# Side-chain changes in a minibinder against ribosomal protein eS24

The target was small ribosomal subunit protein eS24 from Candidatus Hadarchaeia.

Target sequence: MKVEIIKKVENPLLQRTEISFKADHTGGPTPKRSEVREQLAKLLGISEELVVIEKLASTHGQQIARGIARAYKDVEQLKRLEPEYLLTRGMPKAEATKSEGKKEEEIKKGK

Starting binder sequence: GDPDEPYFDLSVLTKDRIYIARISRSEPYARVMPAILRQLAKKGVKRAAFKAPRPEDTRRILEALRKQNGLPPRVGTGDAKDFTAEDYRLVQ

Predicted starting complex, target first:
């Protein structure tokens, strides 16, 4: 998996950086939010806790996922602005031991 | 336009400079706008005008600002051209 920052814009009024990115996962599974966050943090040279993934969406028929992230300078501002569900959504969870392996297959319209 | 963009640039015009704040259209304006106002106040800004690229975005921003300041919603004709940048006093 290779993460590339498409656009990086400073937001001084919210004390954060706005990030558009894409993740090329050719030959691999769809990227997890935690994996993308880690790679973005490495690219930015900051701690993972300062990065929030707002959106990560796969492109149908392609091995490219696109998304939006925000990077903060301190955790207090991040906690002030970001809803808690985004703070927990990108983290690896111990609940991964659940055997809820049912495919969330959508009914593909057949001919 | 660019209807697929999930965000826009909010222009904040002050006497000293113009700030650009990129805001996601899905962000809760109830958290974002007060934070912007607090940061402007920390910078010593007493008045600012707010404008987004599209009239609909401008309308939503101005409505959130009016609510934050205890002002009634601005009533227009429903026409996008009725909503323009509005100057706000930030120091109370």
């Amino acid at each position: 998996m290779k993460v590339e920052i498409i656009k990086k814009v400073e937001n001084p009024l919210l004390q954060r950086t706005e990030i558009s990115f894409k993740a090329d996962h050719t030959g691999g599974p769809t990227p997890k939010r935690s994996e993308v966050r880690e790679q973005l943090a490495k690219l930015l040279g900051i701690s993972e806790e300062l990065v929030v993934i707002e959106k990560l969406a796969s492109t149908h028929g392609q091995q490219i996922a696109r998304g939006i992230a925000r990077a903060y300078k301190d955790v207090e501002q991040l906690k002030r602005l970001e809803p808690e569900y985004l703070l927990t959504r990108g983290m690896p969870k111990a609940e991964a031991t659940k055997s809820e392996g049912k495919k969330e297959e959508e009914i593909k319209k057949g001919k | 336009g660019d209807p697929d963009e999930p965000y826009f640039d909010l222009s904040v015009l002050t006497k000293d400079r113009i700030y650009i704040a990129r805001i996601s259209r899905s962000e809760p304006y109830a958290r974002v706008m007060p934070a912007i106002l607090r940061q402007l106040a920390k910078k010593g800004v007493k008045r600012a005008a707010f404008k987004a690229p599209r009239p609909e975005d401008t309308r939503r921003i101005l409505e959130a600002l009016r609510k934050q300041n205890g002002l009634p919603p601005r009533v227009g004709t429903g026409d996008a051209k009725d909503f323009t940048a509005e100057d706000y006093r930030l120091v109370q």

All structures and outcomes described here were computed, and none was measured experimentally.

## Trial 1: A35E/Q39D

The starting binder served as the first template, the best design available to build on. In its first helix, A35 grazed target L13, L14 and L81, while Q39 rested against target L13 and Q15. Introducing A35E/Q39D greatly lowered the predicted affinity, and the changes were discarded. No reliable complex could be modelled. Placing a short, charged aspartate beside a target leucine may have been costly, but neither change was tested alone.

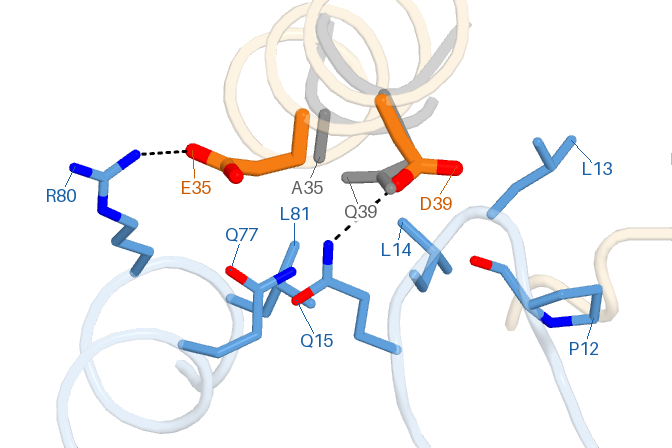
A35E/Q39D near target L13, L14, Q15 and L81, with old side chains in gray, new ones in orange and target residues in blue. The close-ups each come from a single predicted structure, whose polar contacts are dashed; the discussion ignores those that don't recur across predictions.

## Trial 2: P73Y

Binder P73, in the fourth strand, had no lasting contact with the target. With P73Y, predicted binding improved greatly, and this variant became the template. The tyrosine made no lasting contact either, although binder K43 now lay against target L13. Proline lacks the amide hydrogen used in strand pairing, so its replacement may have helped indirectly through the binder's fold.

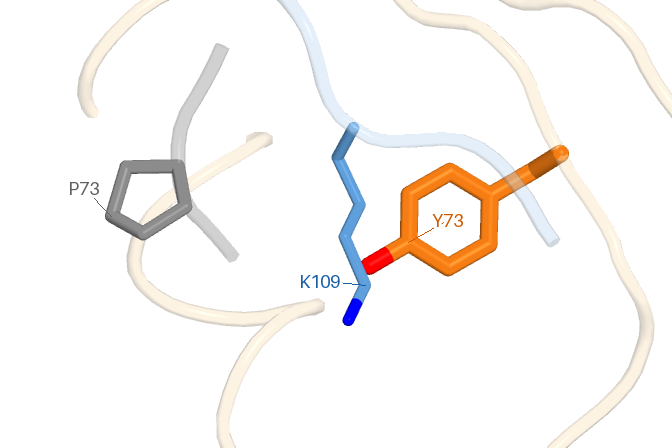
P73Y and target K109, with the old binder superposed on the new pose.

## Trial 3: P6V/R31K

Binder P6 sat in a loop against target I68, while R31, in the first helix, touched target L81 and hydrogen-bonded to the backbone of target E82. P6V/R31K was predicted to give a far poorer binder than the template and was dropped. The variant had no dependable placement on the target. Losing either the rigid proline ring or arginine's long hydrogen-bonding reach could have been responsible.

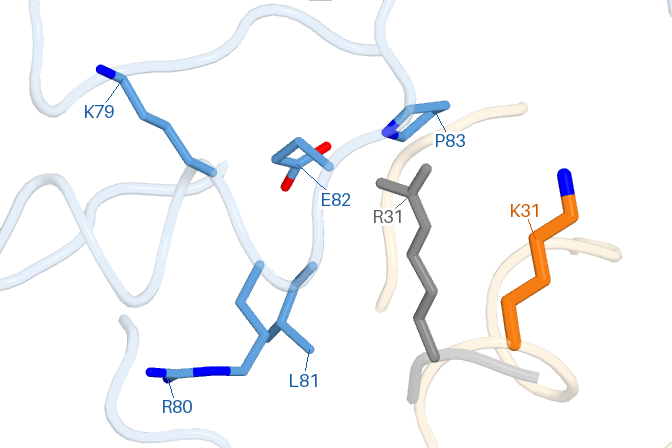
R31K near target L81 and E82, with the variant superposed on the earlier pose.

## Trial 4: E27D/Q39E

Binder loop residue E27 formed salt bridges with target R16 and R70, close to the like-charged target E82. Binder Q39 lay against target L13 and Q15. The E27D/Q39E variant lost predicted affinity and was set aside. E39 kept its packing and added a hydrogen bond to target Q15, but D27 bridged only to target R16. Aspartate, one methylene shorter, probably could not reach both arginines, although the new charge at position 39 may also have mattered.

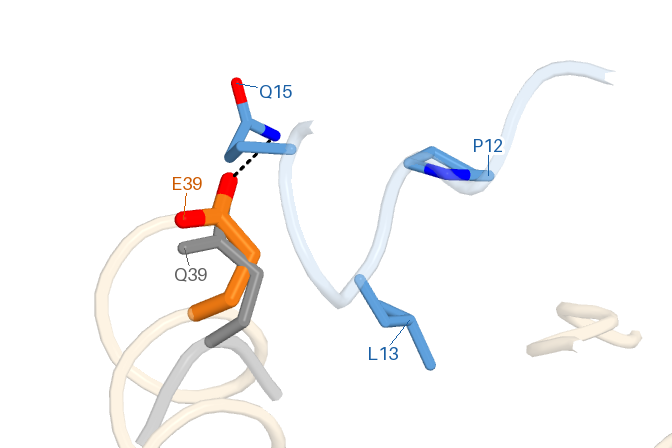
Q39E beside target P12, L13 and Q15.

## Trial 5: E56D/V75Q

Neither E56, in the binder's second helix, nor V75, in its fourth strand, touched the target consistently. The computed effect of E56D/V75Q was a decrease in binding, so the template stood. The new residues also stayed off the interface, and contacts did not explain the loss.

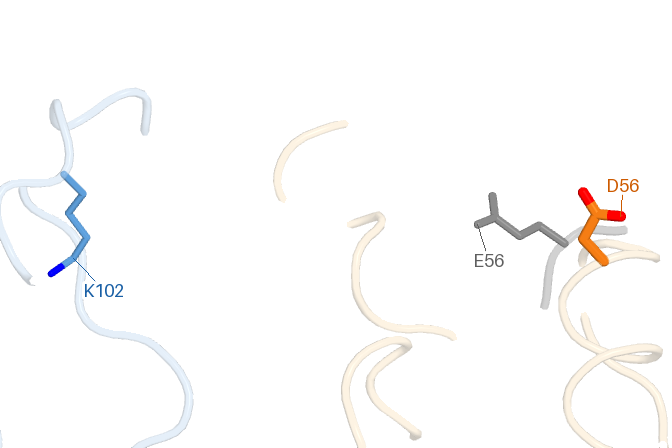
E56D shown with target K102.

## Trial 6: A35G/E56H

Binder A35 only brushed target L13, L14 and L81, and binder E56 had no regular partner on the target. Taken together, A35G/E56H appeared neutral for predicted binding and was not adopted. G35 brushed the same leucines, H56 remained off the interface, and binder R38 came to rest against target R80. The alanine methyl group apparently contributed little.

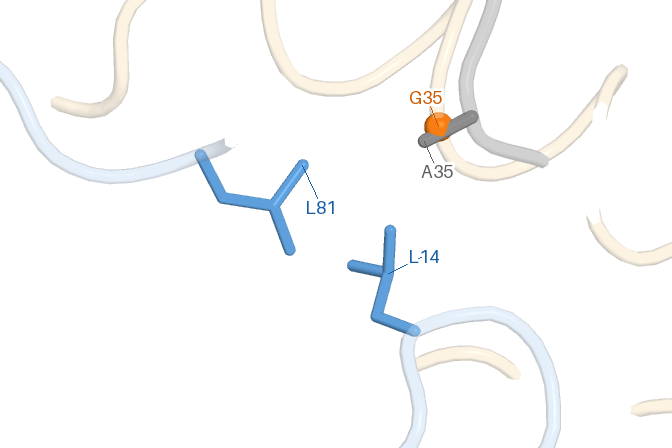
A35G near target L14 and L81.

## Trial 7: P6V/Y19S

Binder P6 contacted target I68, and Y19, in the second strand, contacted target L13. Introducing P6V/Y19S sharply lowered the predicted affinity, and the template was retained. V6 only skimmed target K55 and I68, S19 scarcely reached target L13, and binder K43 lost its contact with that leucine. Poorer coverage of two hydrophobic spots was the likely cause, with the share of each change unresolved.

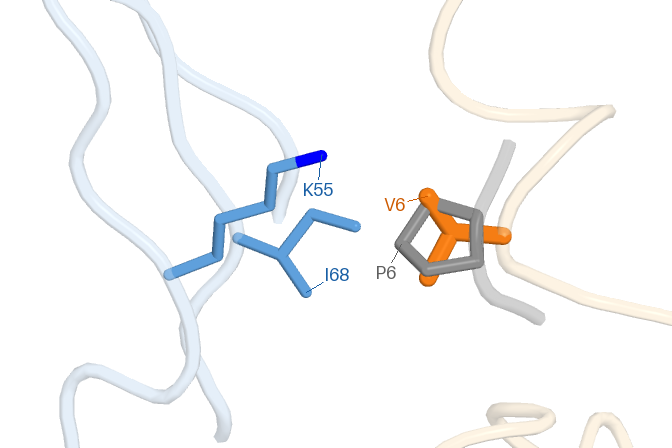
P6V near target K55 and I68.

## Trial 8: P55N/P72V

Binder P55, in the second helix, and P72, in a loop, made no persistent target contacts. With P55N/P72V, modelled binding worsened, so both prolines stayed. Neither replacement engaged the target, but binder P28 lost its packing against target P83. The prolines may have helped hold the binder's shape.

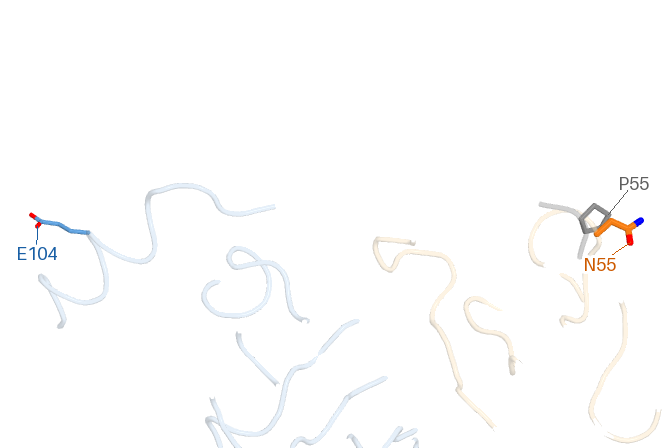
P55N shown with target E104.

## Trial 9: E5N/E27R

Binder loop residue E5 had no stable target contact, whereas E27 paired with target R16 and R70. E5N/E27R was expected to bind far more poorly than the template and was rejected. No convincing pose emerged. An arginine facing two target arginines would turn attraction into repulsion, making E27R the likelier cause, though it was not isolated.

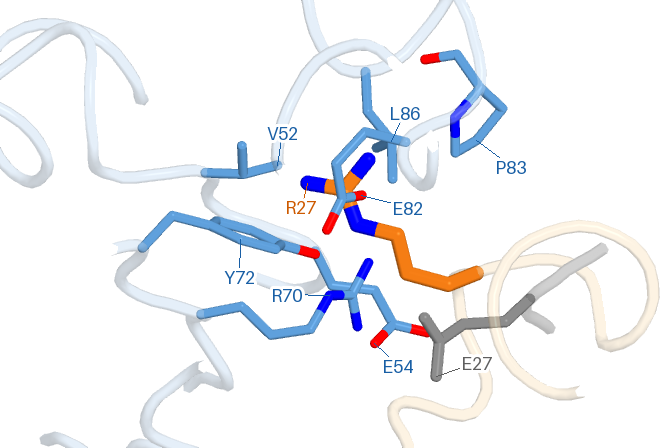
E27R near target E54, R70 and E82, with the variant superposed on the earlier pose.

## Trial 10: A21N/R22A

In the binder's second strand, A21 touched target L13. Its neighbour R22 made backbone hydrogen bonds with target N11 and R16 and lay against target E18, near the positive target K7. The A21N/R22A variant lost much of its predicted affinity and was discarded. Its bound position could not be established. Asparagine may have crowded the leucine with a polar group, or truncating the arginine may have removed packing that steadied the strand.

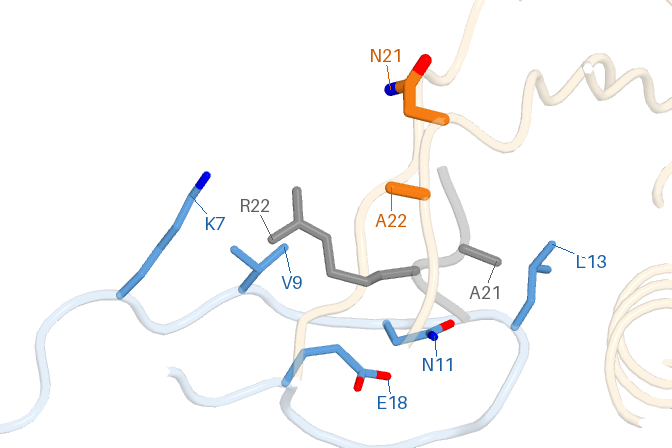
A21N/R22A near target K7, N11, L13 and E18, with the variant superposed on the earlier pose.

## Trial 11: P3D/D4W

P3 and D4, in the binder's N-terminal loop, had no sustained contact with the target. The computed effect of P3D/D4W was an increase in binding, and both changes joined P73Y in the template. The pose shifted, with W4 lying against target K55, R66 and G67 and D3 just reaching target K55. A broad indole ring suits the long side chains of lysine and arginine, so this added surface plausibly helped, although a contribution from D3 could not be excluded.

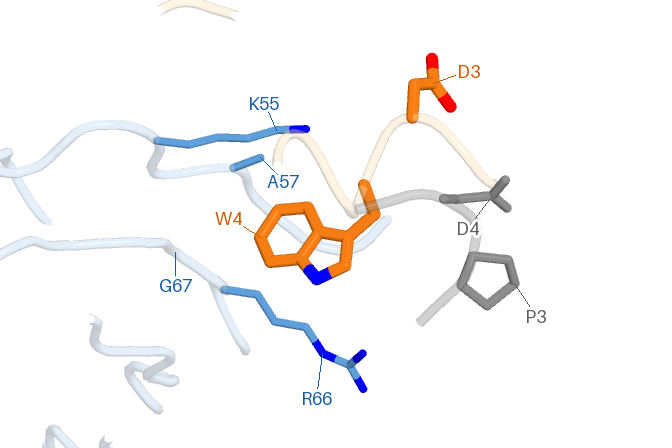
P3D/D4W near target K55, R66 and G67, with the old binder superposed on the new pose.

## Trial 12: W4Y/N69Q

Binder W4 covered target K55, R66 and G67, while binder loop residue N69 lay off the interface. Taken together, W4Y/N69Q appeared to weaken predicted binding and was not kept. Neither new residue held a target contact. Binder R22 also lost its backbone hydrogen bond to target R16, and binder K43 left target L13. The smaller tyrosine ring was perhaps insufficient to anchor the loop.

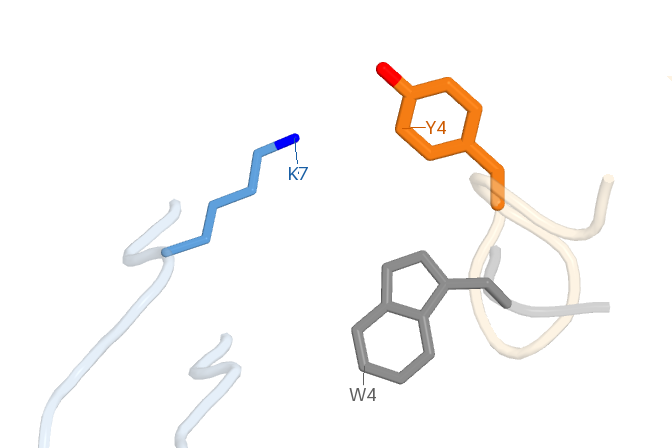
W4Y and target K7, with the old binder superposed on the new pose.

## Trial 13: Y7R/A35E

Y7, in the binder's first strand, rested on target I68, and A35 lightly touched target L13, L14 and L81. Introducing Y7R/A35E raised the predicted affinity, and both changes entered the template. R7 still contacted target I68 and added hydrogen bonds to target S20 and the backbone of target I19. E35 packed against target L14 and L81 and hydrogen-bonded to target Q77.

Both side chains offered a nonpolar stem and a polar tip, and either could have supplied the gain. The acceptance of A35E here cast suspicion on Q39D in trial 1, although the template had since changed.

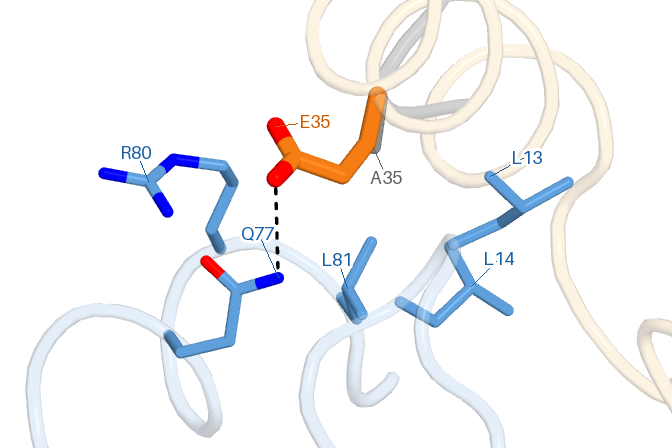
A35E near target L14, Q77 and L81.

## Trial 14: V12L/I20A

Binder V12, in the first strand, contacted target L13, and I20, in the second, grazed target P12. With V12L/I20A, predicted binding worsened greatly, and the template stood. Neither replacement maintained a target contact, and binder R7 lost its bond to the backbone of target I19. Valine and isoleucine are β-branched and favor strands, so their removal may have distorted the sheet.

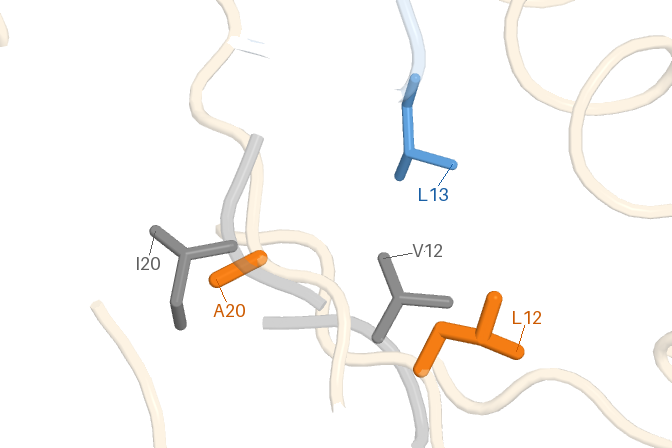
V12L/I20A shown with target L13.

## Trial 15: E35W/K43F

In the binder's first helix, E35 engaged target L14, L81 and Q77, while K43 lay against target L13. E35W/K43F was predicted to be a much poorer binder than the template and was dropped. No trustworthy complex was obtained. Despite the nearby leucines, bulky aromatic rings may have fitted less well than flexible chains at one or both positions.

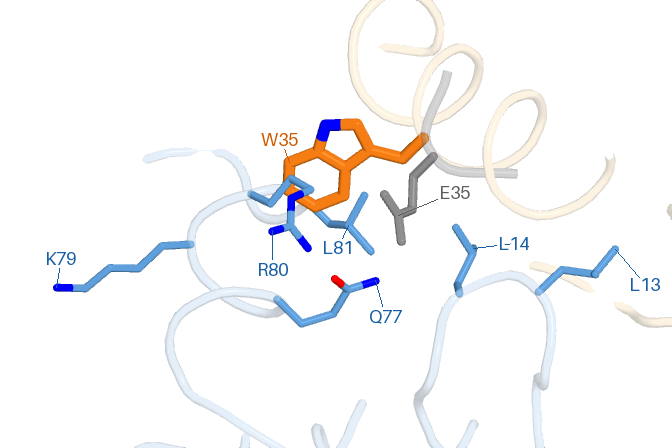
E35W near target L14, Q77 and L81, with the variant superposed on the earlier pose.

## Trial 16: W4D/E56K

Binder W4 lay across target K55, R66 and G67 and by now also made a backbone hydrogen bond with that lysine. Binder E56 remained off the interface. The W4D/E56K variant lost predicted affinity and was set aside. Neither D4 nor K56 held a target contact. Aspartate's complementary charge apparently could not replace tryptophan's packing on this basic patch.

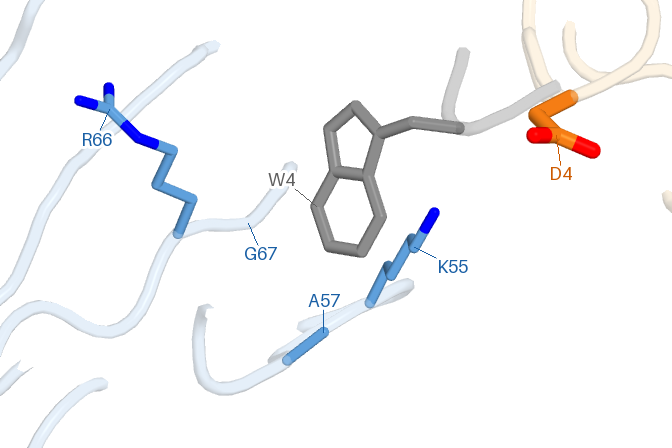
W4D near target K55, A57, R66 and G67.

## Trial 17: P28V/I36V

Binder loop residue P28 touched target P83, and I36, in the first helix, sat against target L13 and L14. The computed effect of P28V/I36V was a large decrease in binding, leaving the template unchanged. The variant could not be placed with confidence. Removing a carbon at position 36 may have loosened the hydrophobic packing, or removing the proline may have relaxed the loop carrying binder E27.

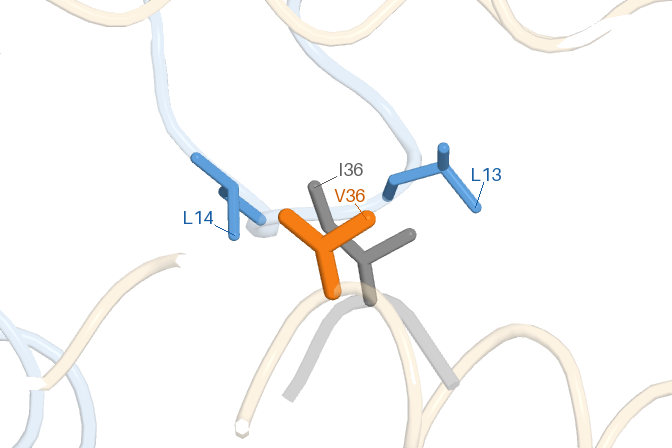
I36V beside target L13 and L14.

## Trial 18: P6H/R38Q

Binder P6 rested on target I68, while R38, in the first helix, sat near the like-charged target R80. Taken together, P6H/R38Q appeared strongly unfavorable for predicted binding and was rejected. Q38 had no steady partner, and H6 lay against target K55 instead of I68. Binder W4, R7 and E27 lost their bonds to target K55, I19 and R70, respectively. Since Q38 removed a potential repulsion, disruption of the proline loop seemed the likelier cause, consistent with both P6V trials.

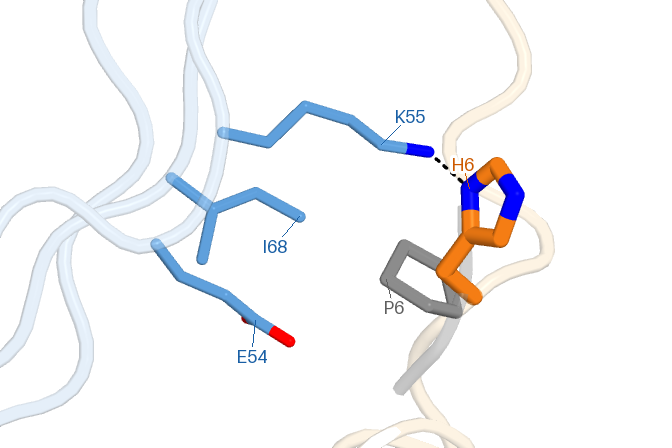
P6H near target E54, K55 and I68.

## Trial 19: E35Q

Binder E35 contacted target L14 and L81 and hydrogen-bonded to target Q77. Introducing E35Q left the predicted affinity about the same, and the template kept glutamate. Q35 retained only the packing against target L81. The charge and hydrogen bond therefore seemed dispensable, which hinted, without proving it, that Y7R mattered more in trial 13.

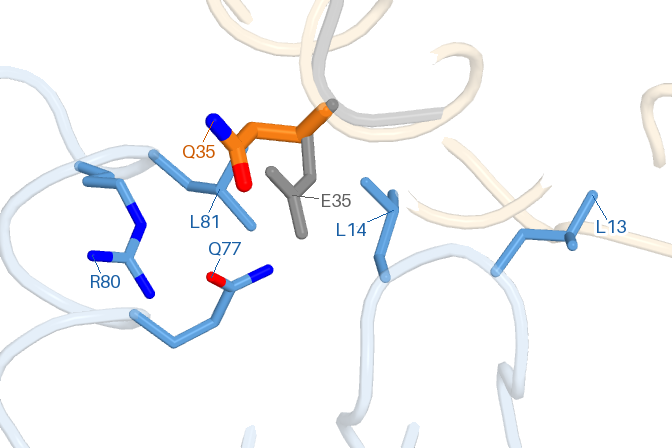
E35Q near target L14, Q77 and L81.

## The design carrying P3D/D4W/Y7R/A35E/P73Y

The best design overall came from trial 13. It had a confidently modelled interface and was predicted to bind far better than the starting binder.

Final binder sequence: GDDWEPRFDLSVLTKDRIYIARISRSEPYARVMPEILRQLAKKGVKRAAFKAPRPEDTRRILEALRKQNGLPYRVGTGDAKDFTAEDYRLVQ

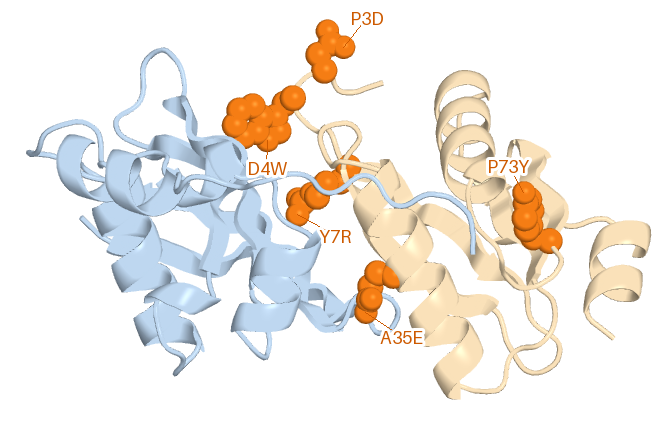
The final complex, with the target in pale blue, the binder in pale orange and side chains differing from the start as orange spheres.

The predictions favored close coverage of target L13 and L14 by binder V12, Y19, A21, V32, I36 and L40, supplemented by the long side chains of Q39 and K43. Around this hydrophobic centre, they favored a glutamate at binder position 27, long enough to bridge target R16 and R70. Binder R22 supplied backbone hydrogen bonds, S24 and S26 bonded to target E54, and binder R31 reached the backbone of target E82.

Near the binder's N terminus, the favored combination was tryptophan at position 4 on target K55, R66 and G67, proline at 6 on target I68, and arginine at 7 reaching target I19 and S20. Binder position 35 accepted glutamate or glutamine, and tyrosine was preferred to proline at 73 despite making no steady contact.

The predictions disfavored shortening side chains around target L13, shortening or reversing the charge of binder E27, replacing binder W4 or P6, and placing large aromatics at binder positions 35 and 43 together. Because these changes came in pairs, each warning was an inference about the individual position. Even changes away from the interface could lower predicted binding.